Client: The target is the maintenance system killer protein: MQRTAYHINEVLKLLDKAKDDGATVNMKAWTQDGQTIDYTGWLVRGGSWRGGFHRLVNPANGEVRTVPDIFIFNFLGKPVYL
My starting antibody Fv is: VH: QVQLQESGPGLVKPSETLSLTCTVSGGSISNSLIIWGWIRQPPGKGLEWIGSIRSDGKSFYNPSLKSRVTISVDTSKNQFSLKMNSMTAADTAVYYCARVGFISELVRGGPEELVYDYWGQGTLVTVSS VL: QSALTQPPSVSGAPGQRVAISCTGSSANIADDIPVHWYQQLPRTAPKLLIYGNNRASSGVPDRFSGSQSGTSASLVITGLQPEDEADYFCQSDDDDLDADVFGTGTKVTVL

The predicted pose of the binder on its target:
Amino acid sequence: MQRTAYHINEVLKLLDKAKDDGATVNMKAWTQDGQTIDYTGWLVRGGSWRGGFHRLVNPANGEVRTVPDIFIFNFLGKPVYL
Amino acid sequence: QVQLQESGPGLVKPSETLSLTCTVSGGSISNSLIIWGWIRQPPGKGLEWIGSIRSDGKSFYNPSLKSRVTISVDTSKNQFSLKMNSMTAADTAVYYCARVGFISELVRGGPEELVYDYWGQGTLVTVSS
Amino acid sequence: QSALTQPPSVSGAPGQRVAISCTGSSANIADDIPVHWYQQLPRTAPKLLIYGNNRASSGVPDRFSGSQSGTSASLVITGLQPEDEADYFCQSDDDDLDADVFGTGTKVTVL
Repeated sequence: MQRTAYHINEVLKLLDKAKDDGATVNMKAWTQDGQTIDYTGWLVRGGSWRGGFHRLVNPANGEVRTVPDIFIFNFLGKPVYL
Repeated sequence: QVQLQESGPGLVKPSETLSLTCTVSGGSISNSLIIWGWIRQPPGKGLEWIGSIRSDGKSFYNPSLKSRVTISVDTSKNQFSLKMNSMTAADTAVYYCARVGFISELVRGGPEELVYDYWGQGTLVTVSS
Repeated sequence: QSALTQPPSVSGAPGQRVAISCTGSSANIADDIPVHWYQQLPRTAPKLLIYGNNRASSGVPDRFSGSQSGTSASLVITGLQPEDEADYFCQSDDDDLDADVFGTGTKVTVL
């Protein structure tokens, strides 16, 4: 049976594991102004100790973004639900 | 427009407990993207983060102060509070409440960052016999 | 605890350029840990000035700019004006302490 969606709590556990492993992610998220950004191939970094966000780094160019967890809408090609 | 206002005593005796309240107006304290903080500034010196709290009650503390600090939130009153035990003269400072929120560029998808975007006016707390 | 290190004061005549350094460690200033700057006018609360190393907050004149390299950040004021006389603080996350960290503060004096 093919997976159809991820719960946000599963996504957050996998992001924390990706940070610990130095692995890249496959996800998309909204910005506050309603645009979308594809973070596929980005690394997970620190700054998440407050909860509710993760900091991501594009290894190709060094761009850094702070992403609210509730704005993540696609993970591993599947929808994210809350 | 969000506004924050500190309230509480301006004078505390040594060894006693400081209790401050921050009242938030022009916005709801219950926003899950917002974090509420306490920062202090001794006269003529720099800023020191005391701690922060989310609307769900999860709190975070400066490790050097953690043993004597409690921050709480009361969503029904739109307030959050600071208690600091065992006050000494070294704790004399202006105490600020502040909001940590996401700031973004509306013209394009620029970086969104967590910043202290609103501050109270500050309240001087003097610890003296 | 740990603070970001800033010079205690800098000064300049109107129209001149001043720079304020902010020095930390790899735990609190790095390519992936942004630095923010706050201006504190006399007897007022701090106000956000620069965020994300180099982006100006709304209403901040373009004579204010910021940068980060290695474990240091810099705030530059070009064309210094009398109203720029204030205290300036850098701020970042410290990933080792799980804490917010402010700089020691720099007083800018306009001669």
What is the site like?

Consultant: It spans strands, loops and a little helix, mixing basic R45, R50, R55 and R65 with nonpolar W49, F53, P68, I70 and F71. Binder residues are marked VH or VL and numbered sequentially along each chain; unmarked residues are the target's. Every structure and binding effect here is computed, not measured.

Client: What do VH G109Q, VH E112R and VL D95I do?

Consultant: Predicted binding is greatly reduced, and no reliable pose emerges. Originally, VH G109 hydrogen-bonds to R65, VH E112 bonds to the Q32 backbone, and VL D95 grazes G46 and G47. Arginine may suit this basic site poorly, but no change is isolated.

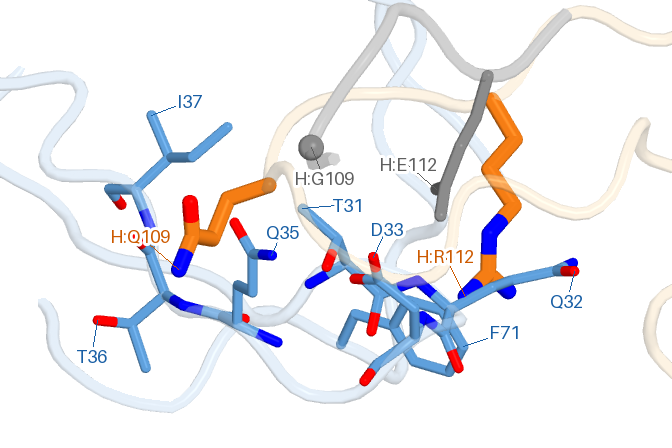
VH E112R and VH G109Q near Q32, D33 and Q35, with old side chains gray, new ones orange and target residues blue. Here and below, any dashes link polar atoms that lie close in one sampled model; a bond that most other predictions lack is treated as absent in the text.

Client: And VH I35L?

Consultant: Predicted binding is essentially unchanged, so the parent sequence, the best so far, stays. Both isomers rest against R50 from CDR-H1.

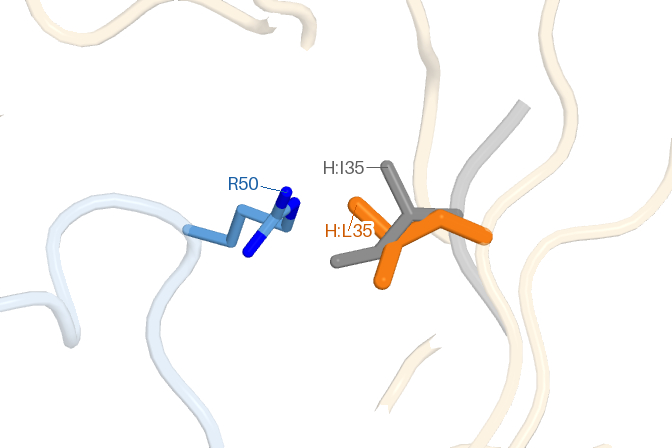
VH I35L beside R50.

Client: What about VH E112P?

Consultant: It is strongly disfavored by the calculation, leaving the complex uncertain. Proline cannot reproduce the glutamate's hydrogen bond to Q32, and it may also distort CDR-H3.

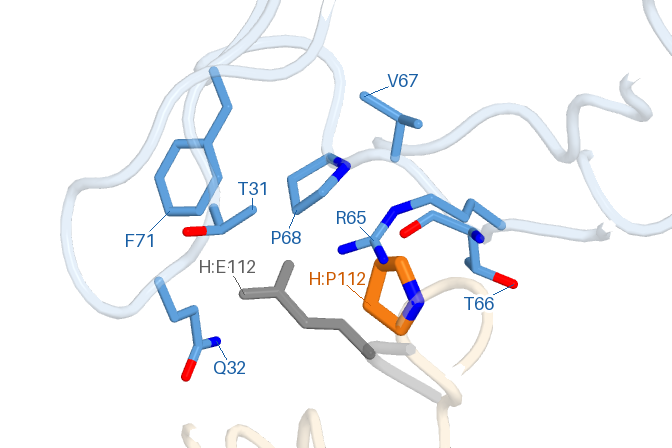
VH E112P with T31, Q32 and R65.

Client: How does VH G110P fare?

Consultant: Predicted affinity is about the same. The glycine's backbone bond to R65 gives way to faint contact with I37 and R65, suggesting that bond is dispensable.

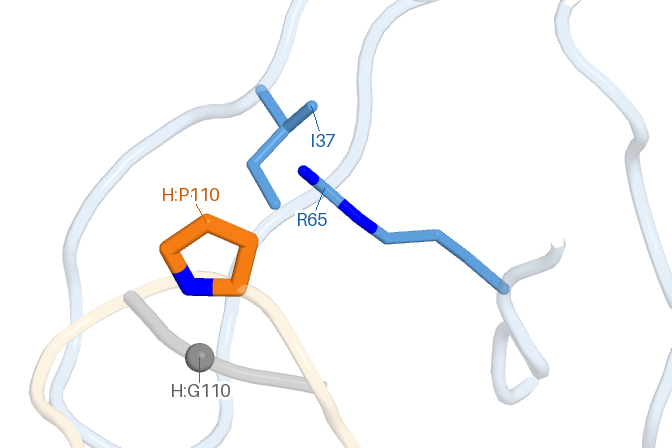
VH G110P beside I37 and R65.

Client: And VH G110H, VH E113T and VL D93I?

Consultant: This trial badly underperforms in silico, with no dependable pose. The original residues provide, respectively, a bond to R65, a bond to T66, and salt bridges to R50 and R55. Disturbing several polar contacts together may be too costly.

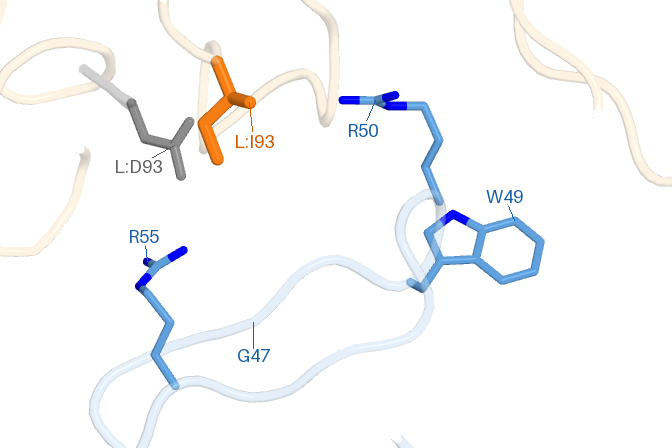
VL D93I with W49, R50 and R55.

Client: What of VH S32Y, VH I35Q and VH G110E?

Consultant: They leave predicted binding roughly unchanged. Tyrosine rests on I70 and glutamine hydrogen-bonds to R50, but glutamate only grazes R65, and VL D93 loses its R50 bridge. Gains and losses may cancel.

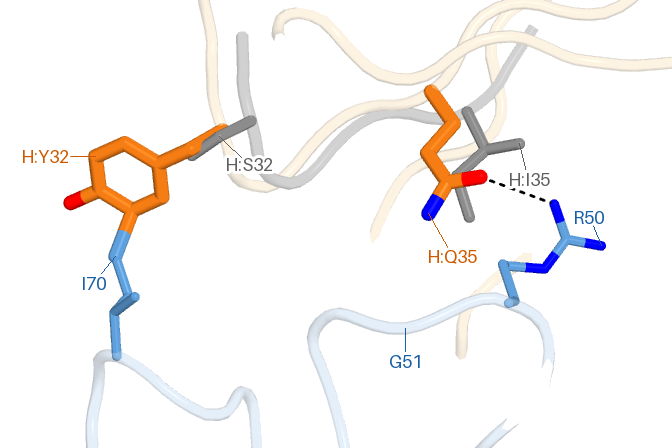
VH I35Q and VH S32Y with R50 and I70.

Client: How about VH L33Q, VH L114W and VL D94F?

Consultant: Predicted affinity is far lower, and the binder cannot be placed confidently. In the parent sequence, VH L33 covers I70 and F71, VH L114 meets F53, and VL D94 skims W49. Polarity or extra bulk plausibly spoils the leucines' hydrophobic fit.

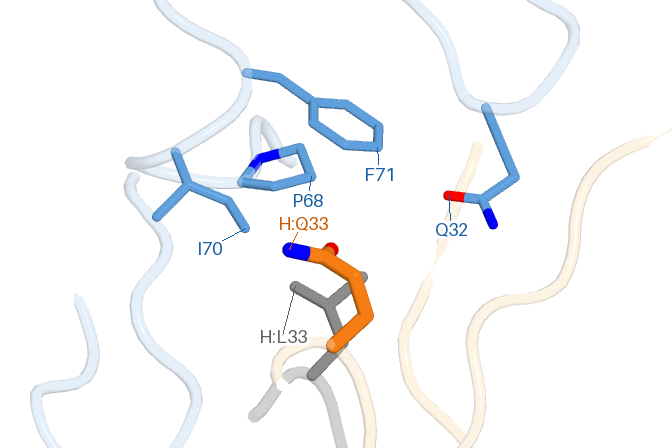
VH L33Q near P68, I70 and F71.

Client: And VH E112D, VL D93V and VL A99S?

Consultant: Predicted binding stays about level. Aspartate trades Q32 for an R65 salt bridge, valine trades two arginine bridges for W49 packing, and serine grazes W49 as alanine does. With new packing elsewhere on D33, R50 and G51, losing the VL D93 charge appears tolerable in this combination.

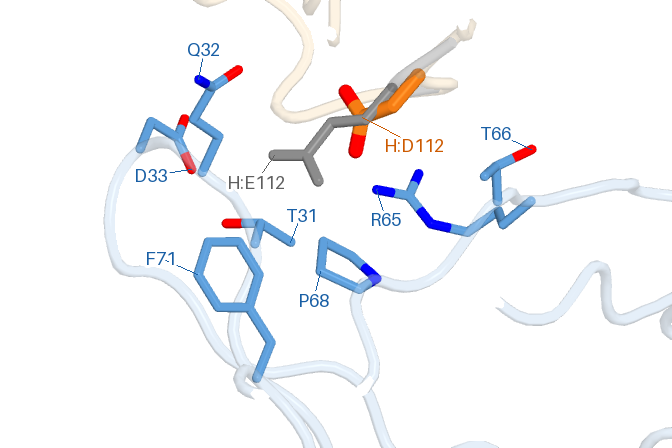
VH E112D with Q32, D33 and R65.

Client: What follows from VH G109N, VL D93E and VL D100A?

Consultant: The set is predicted to weaken binding, and its pose is uncertain. Alanine cannot keep the R50 bridge of VL D100, which also lies against W49. The other changes may disturb bonds to R65, R50 and R55, so the cause is unresolved.

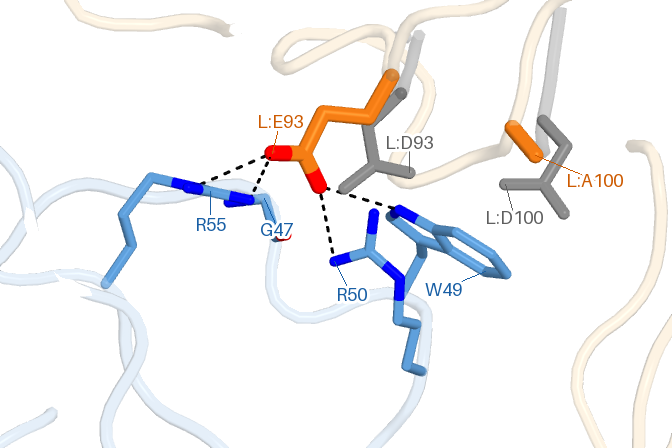
VL D93E and VL D100A with W49, R50 and R55.

Client: And VH R108P with VL D100E?

Consultant: Predicted binding is improved, and both enter the parent sequence. Proline settles against Q35, where arginine only brushes D33 and Q35. In CDR-L3, glutamate preserves the W49 packing and R50 bridge. A stiffer CDR-H3, less positive charge or the acid's longer reach could each contribute.

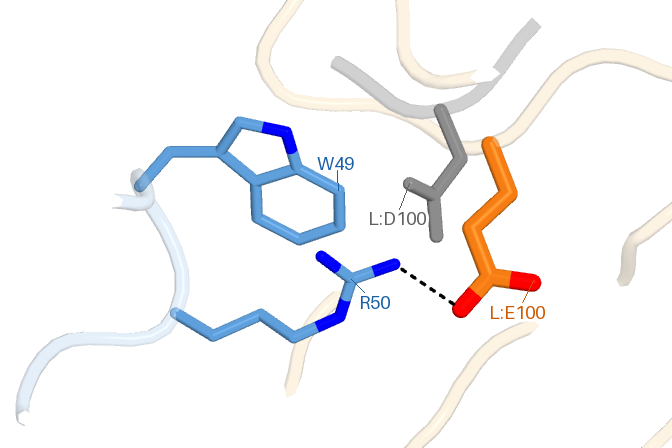
VL D100E beside W49 and R50.

Client: What about VH L114A with VL D31Y?

Consultant: The pair underperforms the new parent sequence in silico. Alanine still meets F53 and tyrosine firms up a marginal V64 contact, but VH I35 and VH R54 lose their R50 contacts as the interface shifts. The smaller side chain may support it less well.

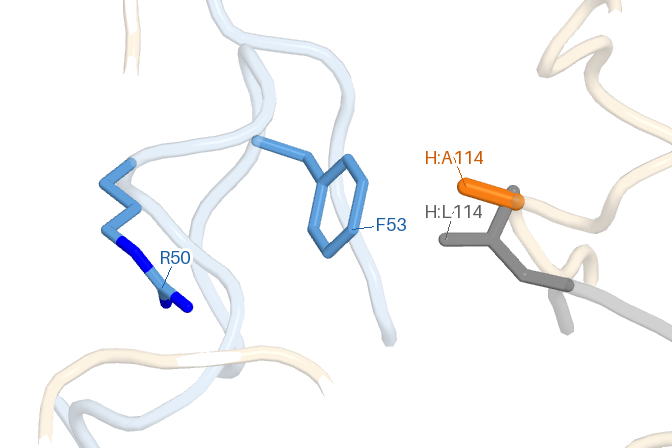
VH L114A with R50 and F53.

Client: And VH L114R with VL A99P?

Consultant: Predicted affinity is much lower, with no trustworthy pose. Arginine replaces a hydrophobic F53 contact with positive charge near target arginines, a likely mismatch. Proline, replacing an alanine that skims W49, might also strain CDR-L3.

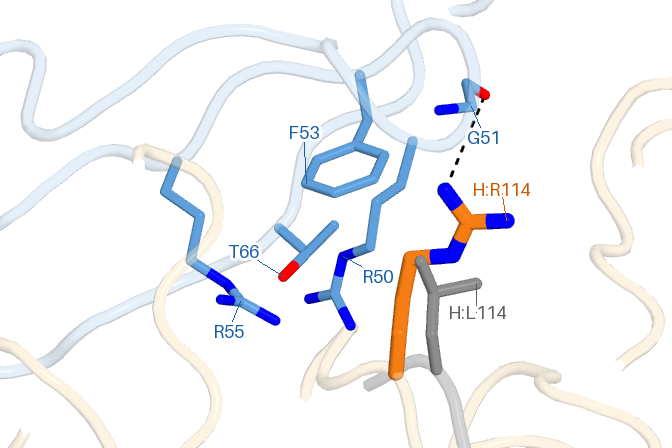
VH L114R among R50, F53 and R55.

Client: How do VH F60Y, VH P108R and VH E112P fare?

Consultant: They are heavily disfavored by the calculation, and the new contacts are uncertain. The replaced residues engage W49 and R50, Q35, and T31 and Q32, respectively. VH E112P is damaging alone, so it may suffice as an explanation.

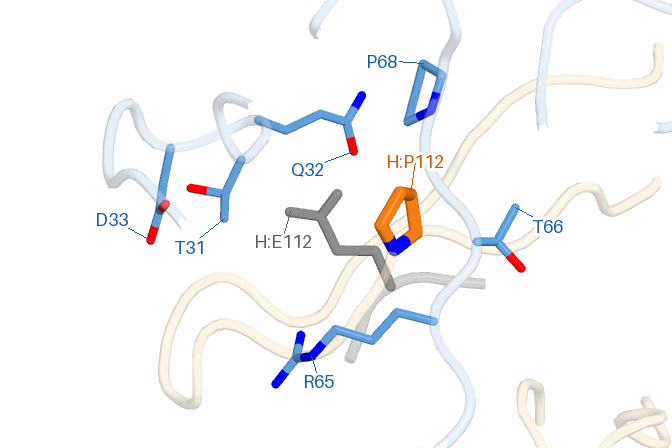
VH E112P near T31, Q32 and D33.

Client: And VH I35P with VH R54G?

Consultant: Predicted binding is sharply reduced. Isoleucine's packing against R50 and the CDR-H2 arginine's bond to the R50 backbone both vanish, and neither replacement holds a contact. This suggests the grip on that target loop matters, though altered binder backbone shape could contribute.

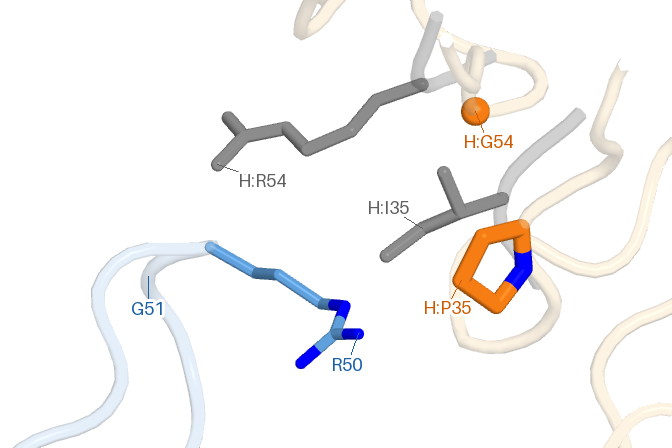
VH I35P and VH R54G beside R50 and G51.

Client: What does VH V100L do?

Consultant: It is predicted to strengthen binding and joins the parent sequence. Valine makes no lasting contact from this CDR-H3 position, whereas the longer leucine reaches R50. That packing, with a new contact between VL P34 and V64, apparently outweighs lost Q35 and R65 contacts and the approach of VL R55 to the like-charged R65.

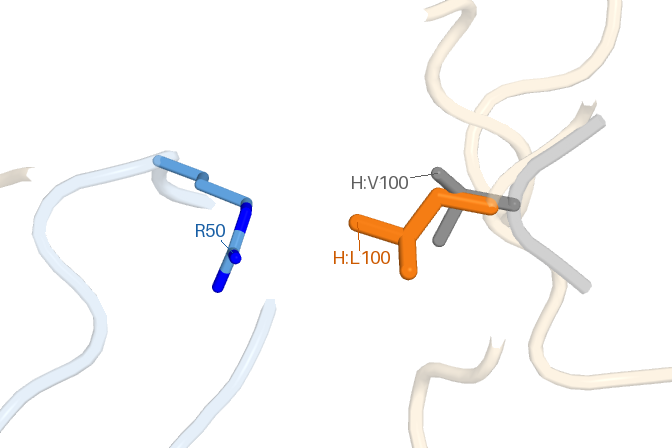
VH V100L beside R50.

Client: What about VH V107S, VH E113Y and VL D93Q?

Consultant: Predicted affinity is lower. Serine drops a faint Q32 contact, tyrosine forfeits hydrogen bonds to T66 and merely grazes V64, and neutral glutamine gives up the R50 and R55 salt bridges. New backbone bonds elsewhere seem insufficient compensation.

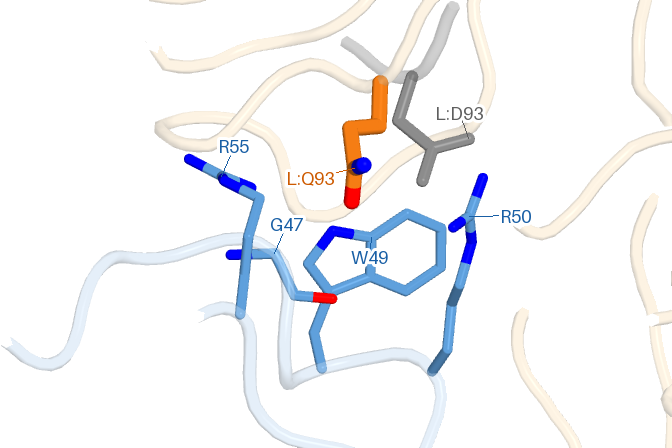
VL D93Q with W49, R50 and R55.

Client: And VH V107S with VL D93L?

Consultant: This trial greatly underperforms in silico. Serine again loses touch with Q32, leucine lies against R50 without either salt bridge, and VH E113 loses its T66 bonds. Those polar losses may explain it, but valine is tolerated at VL 93 in another combination, and VH V107S is never isolated.

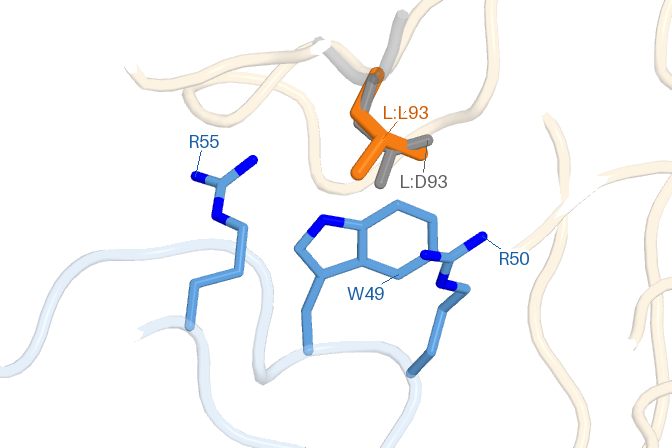
VL D93L near W49, R50 and R55.

Client: How about VH S59T, VH F102L and VH E105S?

Consultant: The combination is favored by the calculation and carried forward. Leucine keeps phenylalanine's P68 contact, gives up F53, T66 and F71, and gains packing and a backbone hydrogen bond with Q32. Serine brushes D33, where the previously unengaged glutamate might be repelled, and VH 59 stays out of contact. No single change can take the credit.

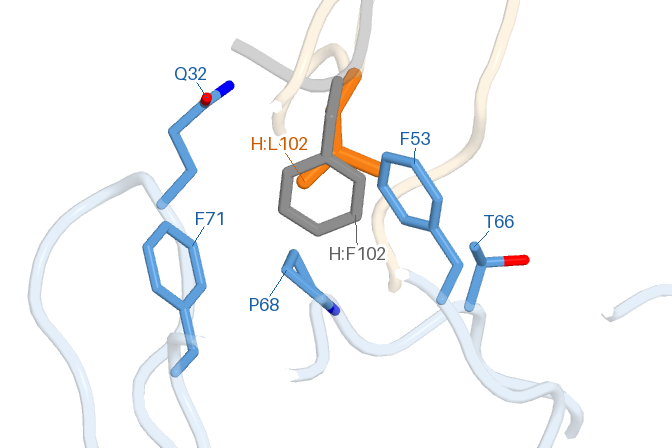
VH F102L with Q32, F53 and P68.

Client: Which design is best overall?

Consultant: The one carrying VH S59T, VH V100L, VH F102L, VH E105S, VH R108P and VL D100E. Its predicted binding is greatly improved over the start, and its interface is confidently modelled.
Its sequence is: VH: QVQLQESGPGLVKPSETLSLTCTVSGGSISNSLIIWGWIRQPPGKGLEWIGSIRSDGKTFYNPSLKSRVTISVDTSKNQFSLKMNSMTAADTAVYYCARLGLISSLVPGGPEELVYDYWGQGTLVTVSS VL: QSALTQPPSVSGAPGQRVAISCTGSSANIADDIPVHWYQQLPRTAPKLLIYGNNRASSGVPDRFSGSQSGTSASLVITGLQPEDEADYFCQSDDDDLDAEVFGTGTKVTVL

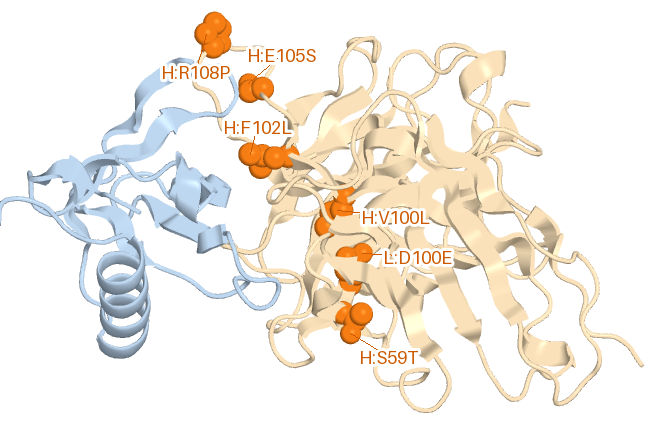
The whole final complex, with the target pale blue, the binder pale orange and side chains differing from the start as orange spheres.

Client: So what does this target want from a binder?

Consultant: The predictions favor surrounding W49 and R50 with hydrophobic VH I35, VH F60 and VH L100, a hydrogen bond from VH R54, and an acid at VL 100. Acidic VL D32, VL D93 and VL D95 pair with R45, R50 and R55, respectively. Leucines at VH 33, 102 and 114 cover the patch of F53, P68, I70 and F71, while VH E112 and VH E113 hydrogen-bond to Q32 and T66.

They disfavor proline at VH 112, although it is tolerated at VH 110 and retained at VH 108. Less certainly, since the changes come in groups, they disfavor adding arginine to CDR-H3, replacing VH L33 or VH L114, and stripping contacts from R50 without compensation.